# Design review: an antibody Fv against β-L-arabinobiosidase HypBA2

The target sequence, from HypBA2 of Bifidobacterium longum subsp. longum: TNVDSASKSTTNVAKDADVTGTTYAEKDTNYPAKNAVDGKTVMESFWGTKGSENKTDTLNIKFKDGKQKIDDIRLYFYQSSSSQTISGYAEPANYKLEYQKDDGTWAPIADQVRTPNYAGANYNRIQFTPVETTTIRVTFTPQAGMAVGVKEIEAYNT

The starting Fv: VH: QVQLVQSGAEVKKPGASVKVSCKAFGYTFTGHYLHWVRQAPGQGLEWVGWINPNSGDTNYAQKFQGRVTMTRDTSISTAYMELSRLRSDDTAVYYCARLRWGYDAFDIWGQGTMVTVSS VL: DIQMTQSPSSVSASVGDRVTIACRASESISSYLNWYQQRPGKAPQLLIYAASRLQSGVPSRFSGSGSGTDFTLTINSLQPEDFATYYCQQSYYYPWTFGGGTKLEIK

The site comprised target strand residues A93, N94, K96, L97, E98, W106, P108, R114, R137, T139 and T141, with loop residues K55, T56, I109 to Q112, N117, Y118, P142 and Q143. Binder residues are marked VH or VL, and numbering runs sequentially along each chain.

All structures and effects on binding were predictions, not measurements. Each candidate was built on and compared with the incumbent, the best design up to that point.

## 1. VH N59S + VL S31L

This pair was expected to leave binding as poor as before. It shortened a polar side chain in CDR-H2 and added a hydrophobic one to CDR-L1. Neither the starting Fv nor the candidate could be placed reliably on the target, so there were no contacts to compare, and the starting Fv remained the incumbent.

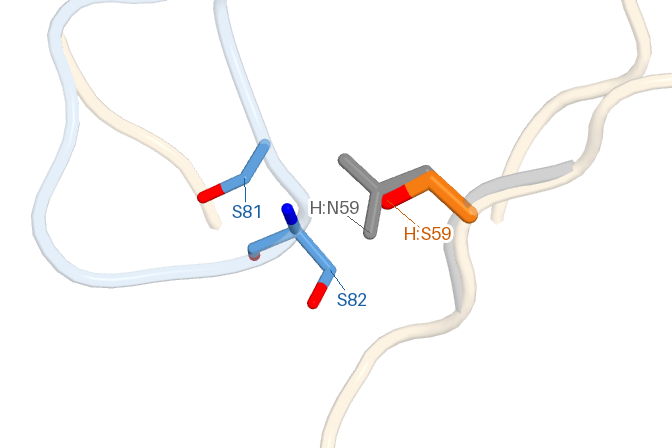
VH N59S near target S81 and S82, with the old binder laid onto the new pose (old side chain gray, new one orange, target residues blue). These views use one predicted model apiece and draw its polar contacts as dashes; the text follows the consensus of the predictions, so the two can differ.

## 2. VH Y33V + VH G102K + VL Y92I + VL Y94L

No improvement was expected from these changes. Tyrosines in CDR-H1 and CDR-L3 became aliphatic, and CDR-H3 gained a positive charge, but the Fv still lacked a dependable binding orientation. None was kept.

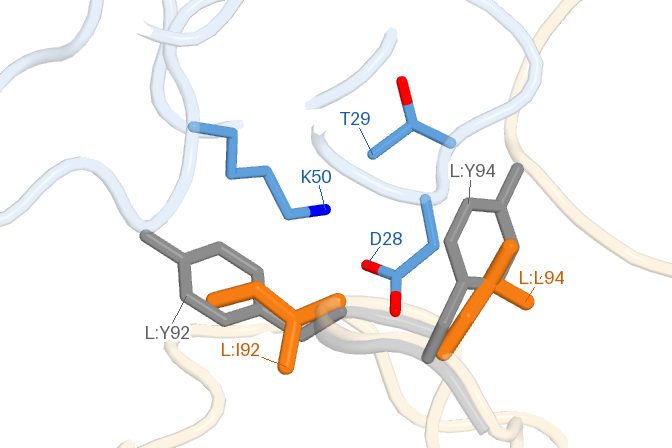
VL Y94L + VL Y92I near target D28, T29 and K50, with the old binder laid onto the new pose.

## 3. VH Y33A + VH L99V + VH D104E + VL Y92W

Together these changes were expected to help greatly, and the candidate became the incumbent. The Fv now had a defined position. In CDR-L3, VL W92 lay against target K96 and T139 and hydrogen-bonded to K96 through its backbone. A broad indole ring is a natural partner for the aliphatic stem of a lysine.

The changed VH residues made little contact: A33 grazed target Y118, E104 grazed target N94 and K96, and V99 had no lasting partner. Removing the tyrosine at VH 33 may have made room for the target, but no single change could be credited.

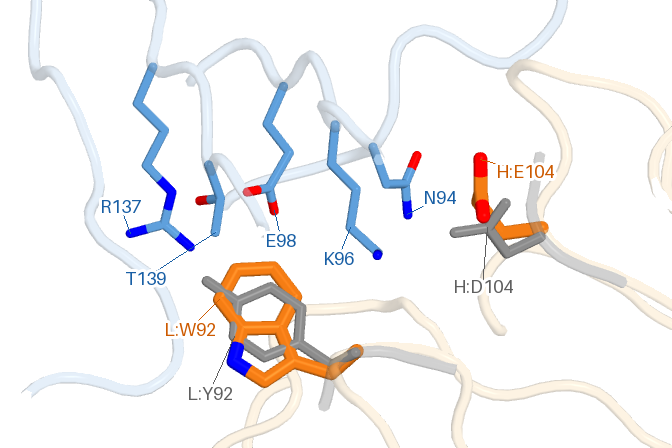
VL Y92W + VH D104E with target N94, K96, E98, R137 and T139, the old binder laid onto the new pose.

## 4. VH A33F + VH N52W

These changes were expected to hurt severely and were dropped. In the incumbent, VH N52 rested against target Y118, which VH A33 just reached. With aromatic rings at both positions, the binding orientation was no longer reliable. Crowding around Y118 was a plausible cause.

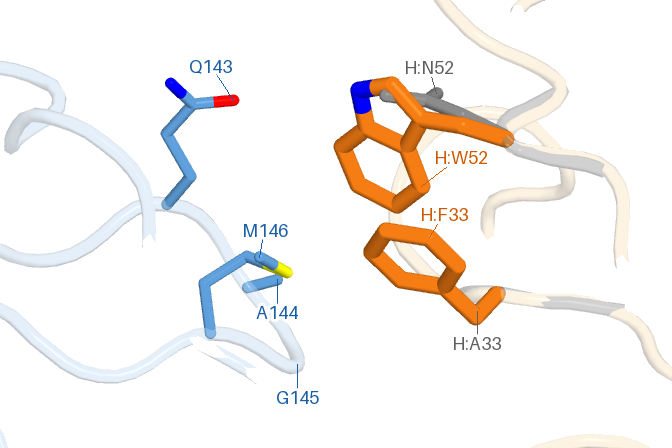
VH N52W + VH A33F near target Q143, A144, G145 and M146, with the old binder laid onto the new pose.

## 5. VH N54Y + VH E104D

This candidate was expected to hurt binding, though with some doubt, and the incumbent stood. VH Y54 lay against target Y118 as the asparagine had, while VH D104 turned a marginal contact into a salt bridge with target K96. However, hydrogen bonds from VL S30 to target R137 and from the VL W92 backbone to K96 disappeared. Those losses, or the bulk beside Y118, may have outweighed the new charge pair.

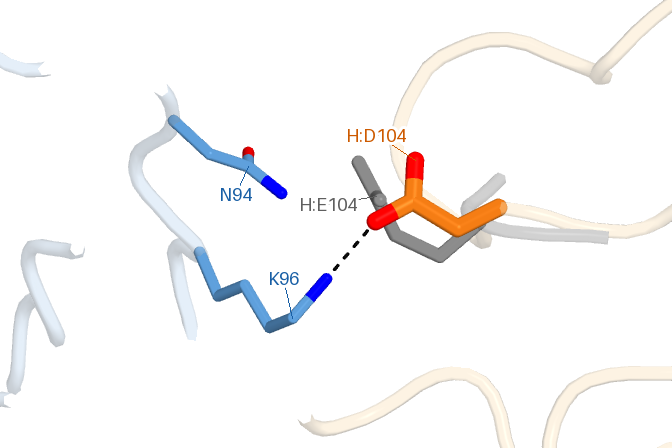
VH E104D with target N94 and K96.

## 6. VH Y103V + VL S30Y

The pair was expected to hurt and was not kept. VH Y103 had covered target A110, whereas valine held no stable contact. VL S30 had hydrogen-bonded to target E98 and R137, which tyrosine only brushed.

VH W101 also left target Y118, and VL S31 lost its bond to the target W106 backbone. New backbone bonds from VH T30 and G31 to target N117 apparently did not compensate. The contacts suggested a need for reach at VH 103 and a small polar group at VL 30.

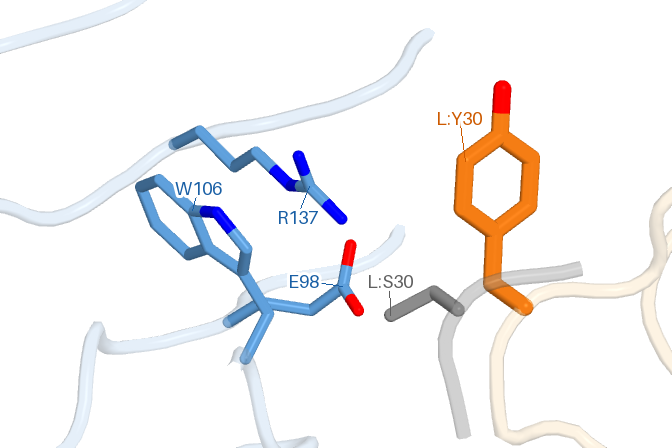
VL S30Y with target E98, W106 and R137.

## 7. VH D57N + VH E104D + VL Y93T

This combination was expected to help, and it became the incumbent. VH D57 had lacked a partner, but N57, whose amide can donate as well as accept, hydrogen-bonded to target Q143. VH D104 bonded to target N94 and formed a salt bridge with K96, suggesting that the shorter acid placed its carboxylate better. VL T93 gave up the tyrosine's packing against target K55 and only skimmed T56.

VH W50 also settled against target A93, and the VL Y94 backbone bonded to target K55. The bonds lost in candidate 5 were lost here too, so the different outcomes probably arose from the changes accompanying VH E104D.

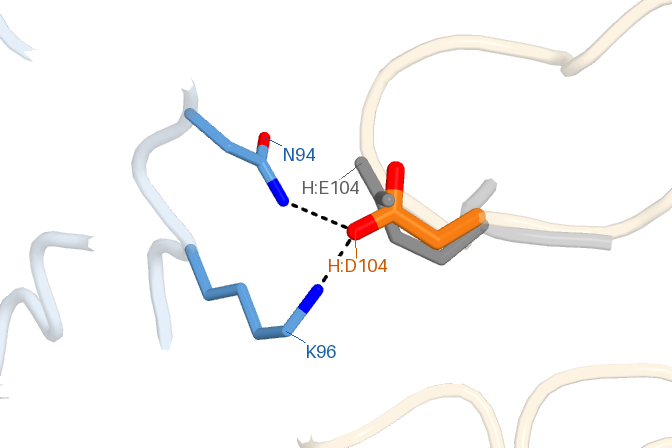
VH E104D beside target N94 and K96.

## 8. VH A33S + VL W96Y

Binding was expected to stay about the same, so the incumbent was retained. VL Y96 hydrogen-bonded to target N94, where tryptophan had made no lasting contact, and VL Y94 bonded to N94 as well. Against that, VH S33 lost alanine's slight contact with target Y118, and VL S31 released the target W106 backbone. Gains and losses may have cancelled.

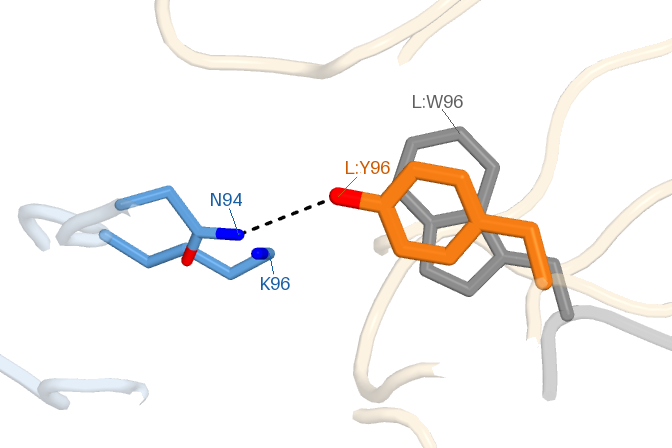
VL W96Y with target N94 and K96.

## 9. VH N59I + VH R100Y + VL W96Y

These changes were expected to help, and all were carried forward. None of the old residues had held a stable contact, and the new ones added little directly. VH I59 brushed target A93 and P142, VL Y96 brushed target N94 and K96, and VH Y100 remained unengaged.

New hydrogen bonds instead appeared elsewhere: VH Y103 to the target I109 backbone, VL Y32 to the target L97 backbone, and VL Y94 to target N94. VH D104 lost its bond to N94, as did VL S31 to the target W106 backbone. The benefit may have come from reseating the loops, with no one change isolated as the cause.

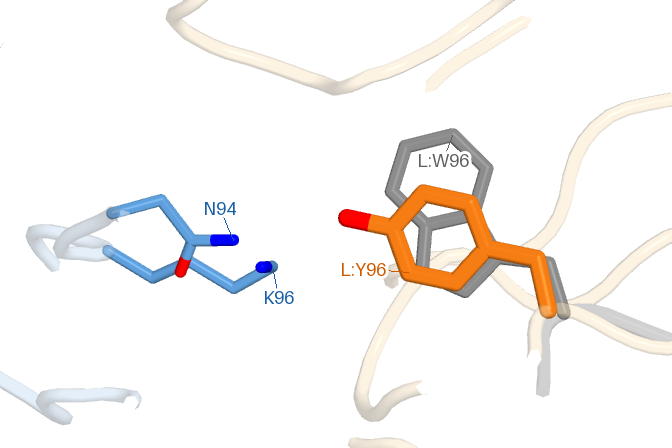
VL W96Y beside target N94 and K96.

## 10. VH I59N + VL A50Y

This pair was expected to hurt badly and was discarded. Locally it looked attractive: VL A50 had only grazed target P108, whereas Y50 lay against A107 and P108 and hydrogen-bonded to E98. VH N59 traded faint contacts with target A93 and P142 for one with A144, and VH D104 regained its bond to target N94.

Yet VH T30 and N52 lost their hold on target Y118, and VL Y32 lost its bond to the target L97 backbone. The larger CDR-L2 residue may have levered the Fv out of position.

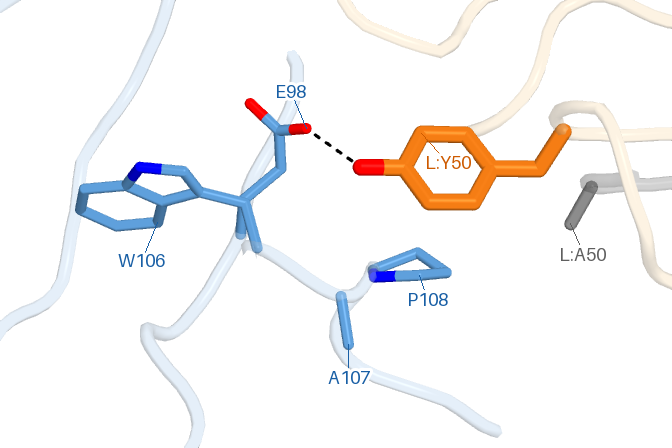
VL A50Y with target E98, W106, A107 and P108.

## 11. VH G31S + VH I59N

Little difference in binding was expected, and the incumbent stayed. VH S31 kept glycine's bond to target N117, which came from the binder backbone. VH N59 lost isoleucine's light contacts. A bond from VL R53 to the target P108 backbone appeared, while that from the VH T30 backbone to target Y118 vanished. Because VH I59N was tolerated here, VL A50Y became the likelier cause of candidate 10's decline.

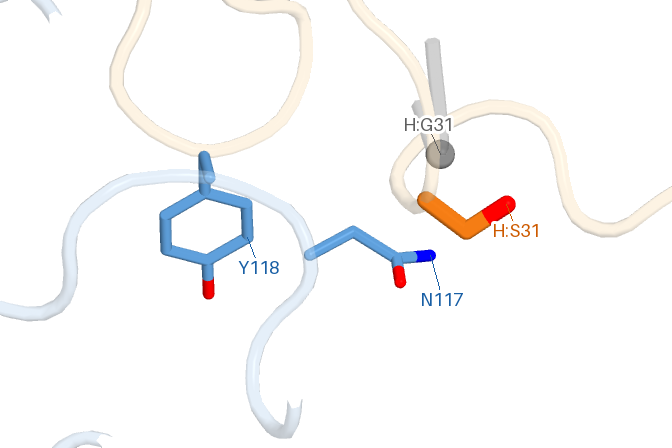
VH G31S with target N117 and Y118.

## 12. VH N57T + VL Y94Q

Expected to hurt, these changes were set aside. VH T57 lost the hydrogen bond to target Q143, perhaps because threonine reaches less far than asparagine. VL Y94 had bonded to target N94 and rested on T141, but glutamine merely grazed K55 and T141. VL Y32 also lost its bond to the target L97 backbone.

Gains elsewhere evidently fell short: the VH A33 backbone bonded to target Y118, VH W101 met target R114, and VH D104 bonded to target N94.

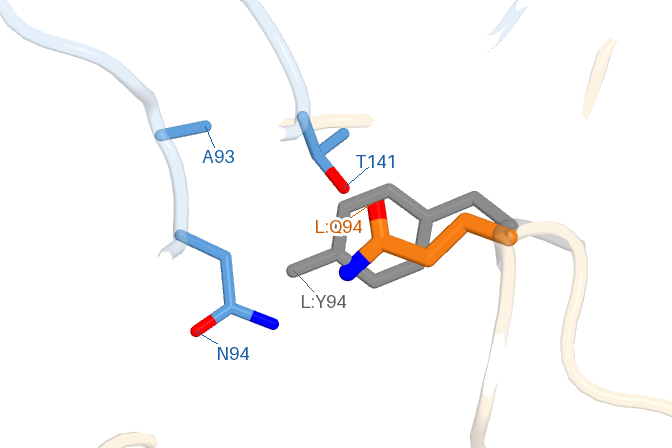
VL Y94Q with target A93, N94 and T141.

## 13. VH A33F + VH W101H

The combination was expected to hurt, leaving the incumbent in place. Both positions went from slight contact to closer packing, VH F33 against target Y118 and VH H101 against target N117 and Y118. Meanwhile VH D104 lost its salt bridge with target K96, VH Y103 left target P108, and VL Y32 lost its bond to the target L97 backbone. Bulk at VH 33 may have displaced the Fv, consistent with candidate 4, although VH A33F was never tried alone.

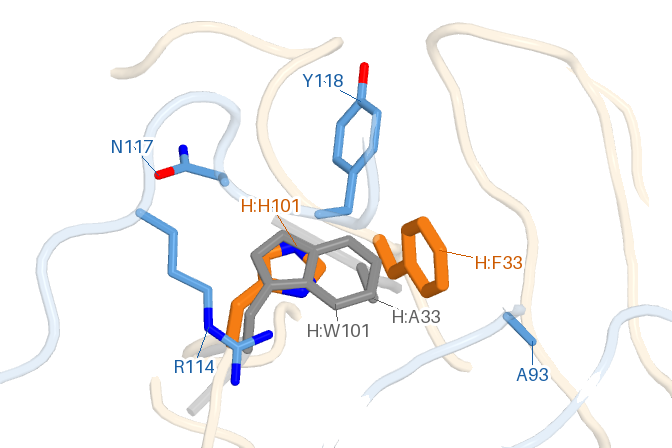
VH W101H + VH A33F with target A93, R114, N117 and Y118.

## 14. VH Y100W + VH W101Y

This aromatic swap was expected neither to help nor to hurt appreciably, and was not adopted. VH 100 still had no stable partner. VH Y101 pressed against target N117 and Y118, where tryptophan had skimmed R114 and N117. VH Y103 gained a bond to the target Q112 backbone but left P108, which VL A50 now met more closely. VH T30 and N52 lost their contacts with target Y118, so the interface seemed rearranged for no net gain.

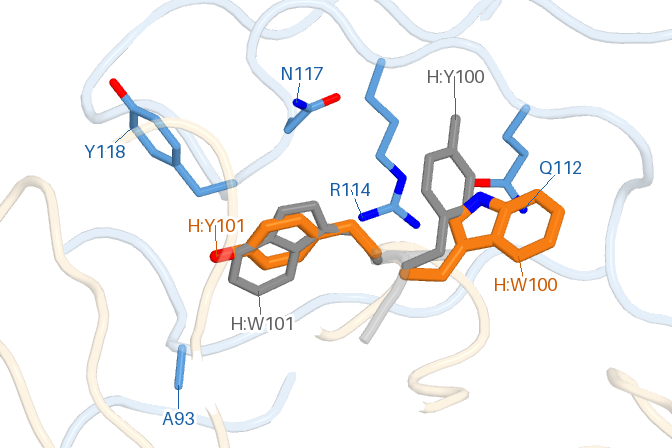
VH W101Y + VH Y100W with target A93, Q112, R114, N117 and Y118.

## The final design

The best design was candidate 9: VH: QVQLVQSGAEVKKPGASVKVSCKAFGYTFTGHALHWVRQAPGQGLEWVGWINPNSGNTIYAQKFQGRVTMTRDTSISTAYMELSRLRSDDTAVYYCARVYWGYDAFDIWGQGTMVTVSS VL: DIQMTQSPSSVSASVGDRVTIACRASESISSYLNWYQQRPGKAPQLLIYAASRLQSGVPSRFSGSGSGTDFTLTINSLQPEDFATYYCQQSWTYPYTFGGGTKLEIK

It carried VH Y33A + D57N + N59I + L99V + R100Y and VL Y92W + Y93T + W96Y, with VH 104 back at its original aspartate. It was predicted to bind far better than the starting Fv, through a confidently modelled interface.

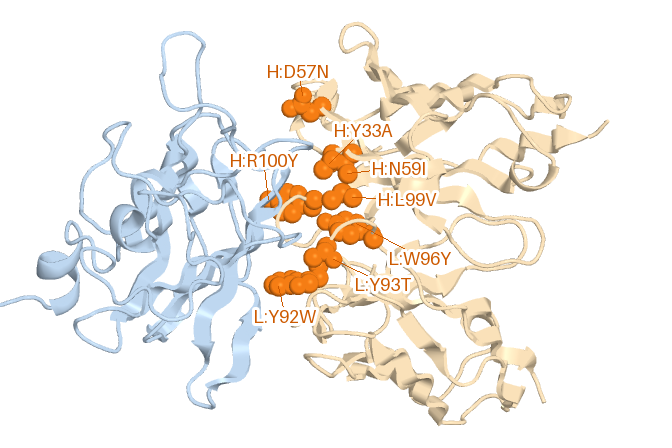
The whole final complex, with the target pale blue, the binder pale orange and side chains that differ from the start as orange spheres.

## What this target wants from a binder

The predictions favored surrounding target K96 with aromatics at VL Y32 and W92, a short acid at VH D104, and the backbones of VL S91 and W92. Tyrosine suited positions that combined packing with hydrogen bonding: VH 103 at target P108, I109 and D111, and VL 94 at target N94 and T141. Polar contacts came from a small hydroxyl at VL S30 facing target E98, an amide at VH N57 facing target Q143, and the acid of VL D1 facing target K55.

VH W50 covered target A93, while target N117 and Y118 were held by the VH T30 and G31 backbones and the compact side chains of VH N52 and N54. The predictions favored keeping VH 33 and VL 50 small. They disfavored candidates that added rings there, at VH 52, at VL 30 or, less certainly, at VH 54, and those that removed the tyrosine at VH 103 or VL 94. Since changes always came in groups, these preferences remained inferences, but extra local packing repeatedly brought no predicted benefit when contacts elsewhere were lost.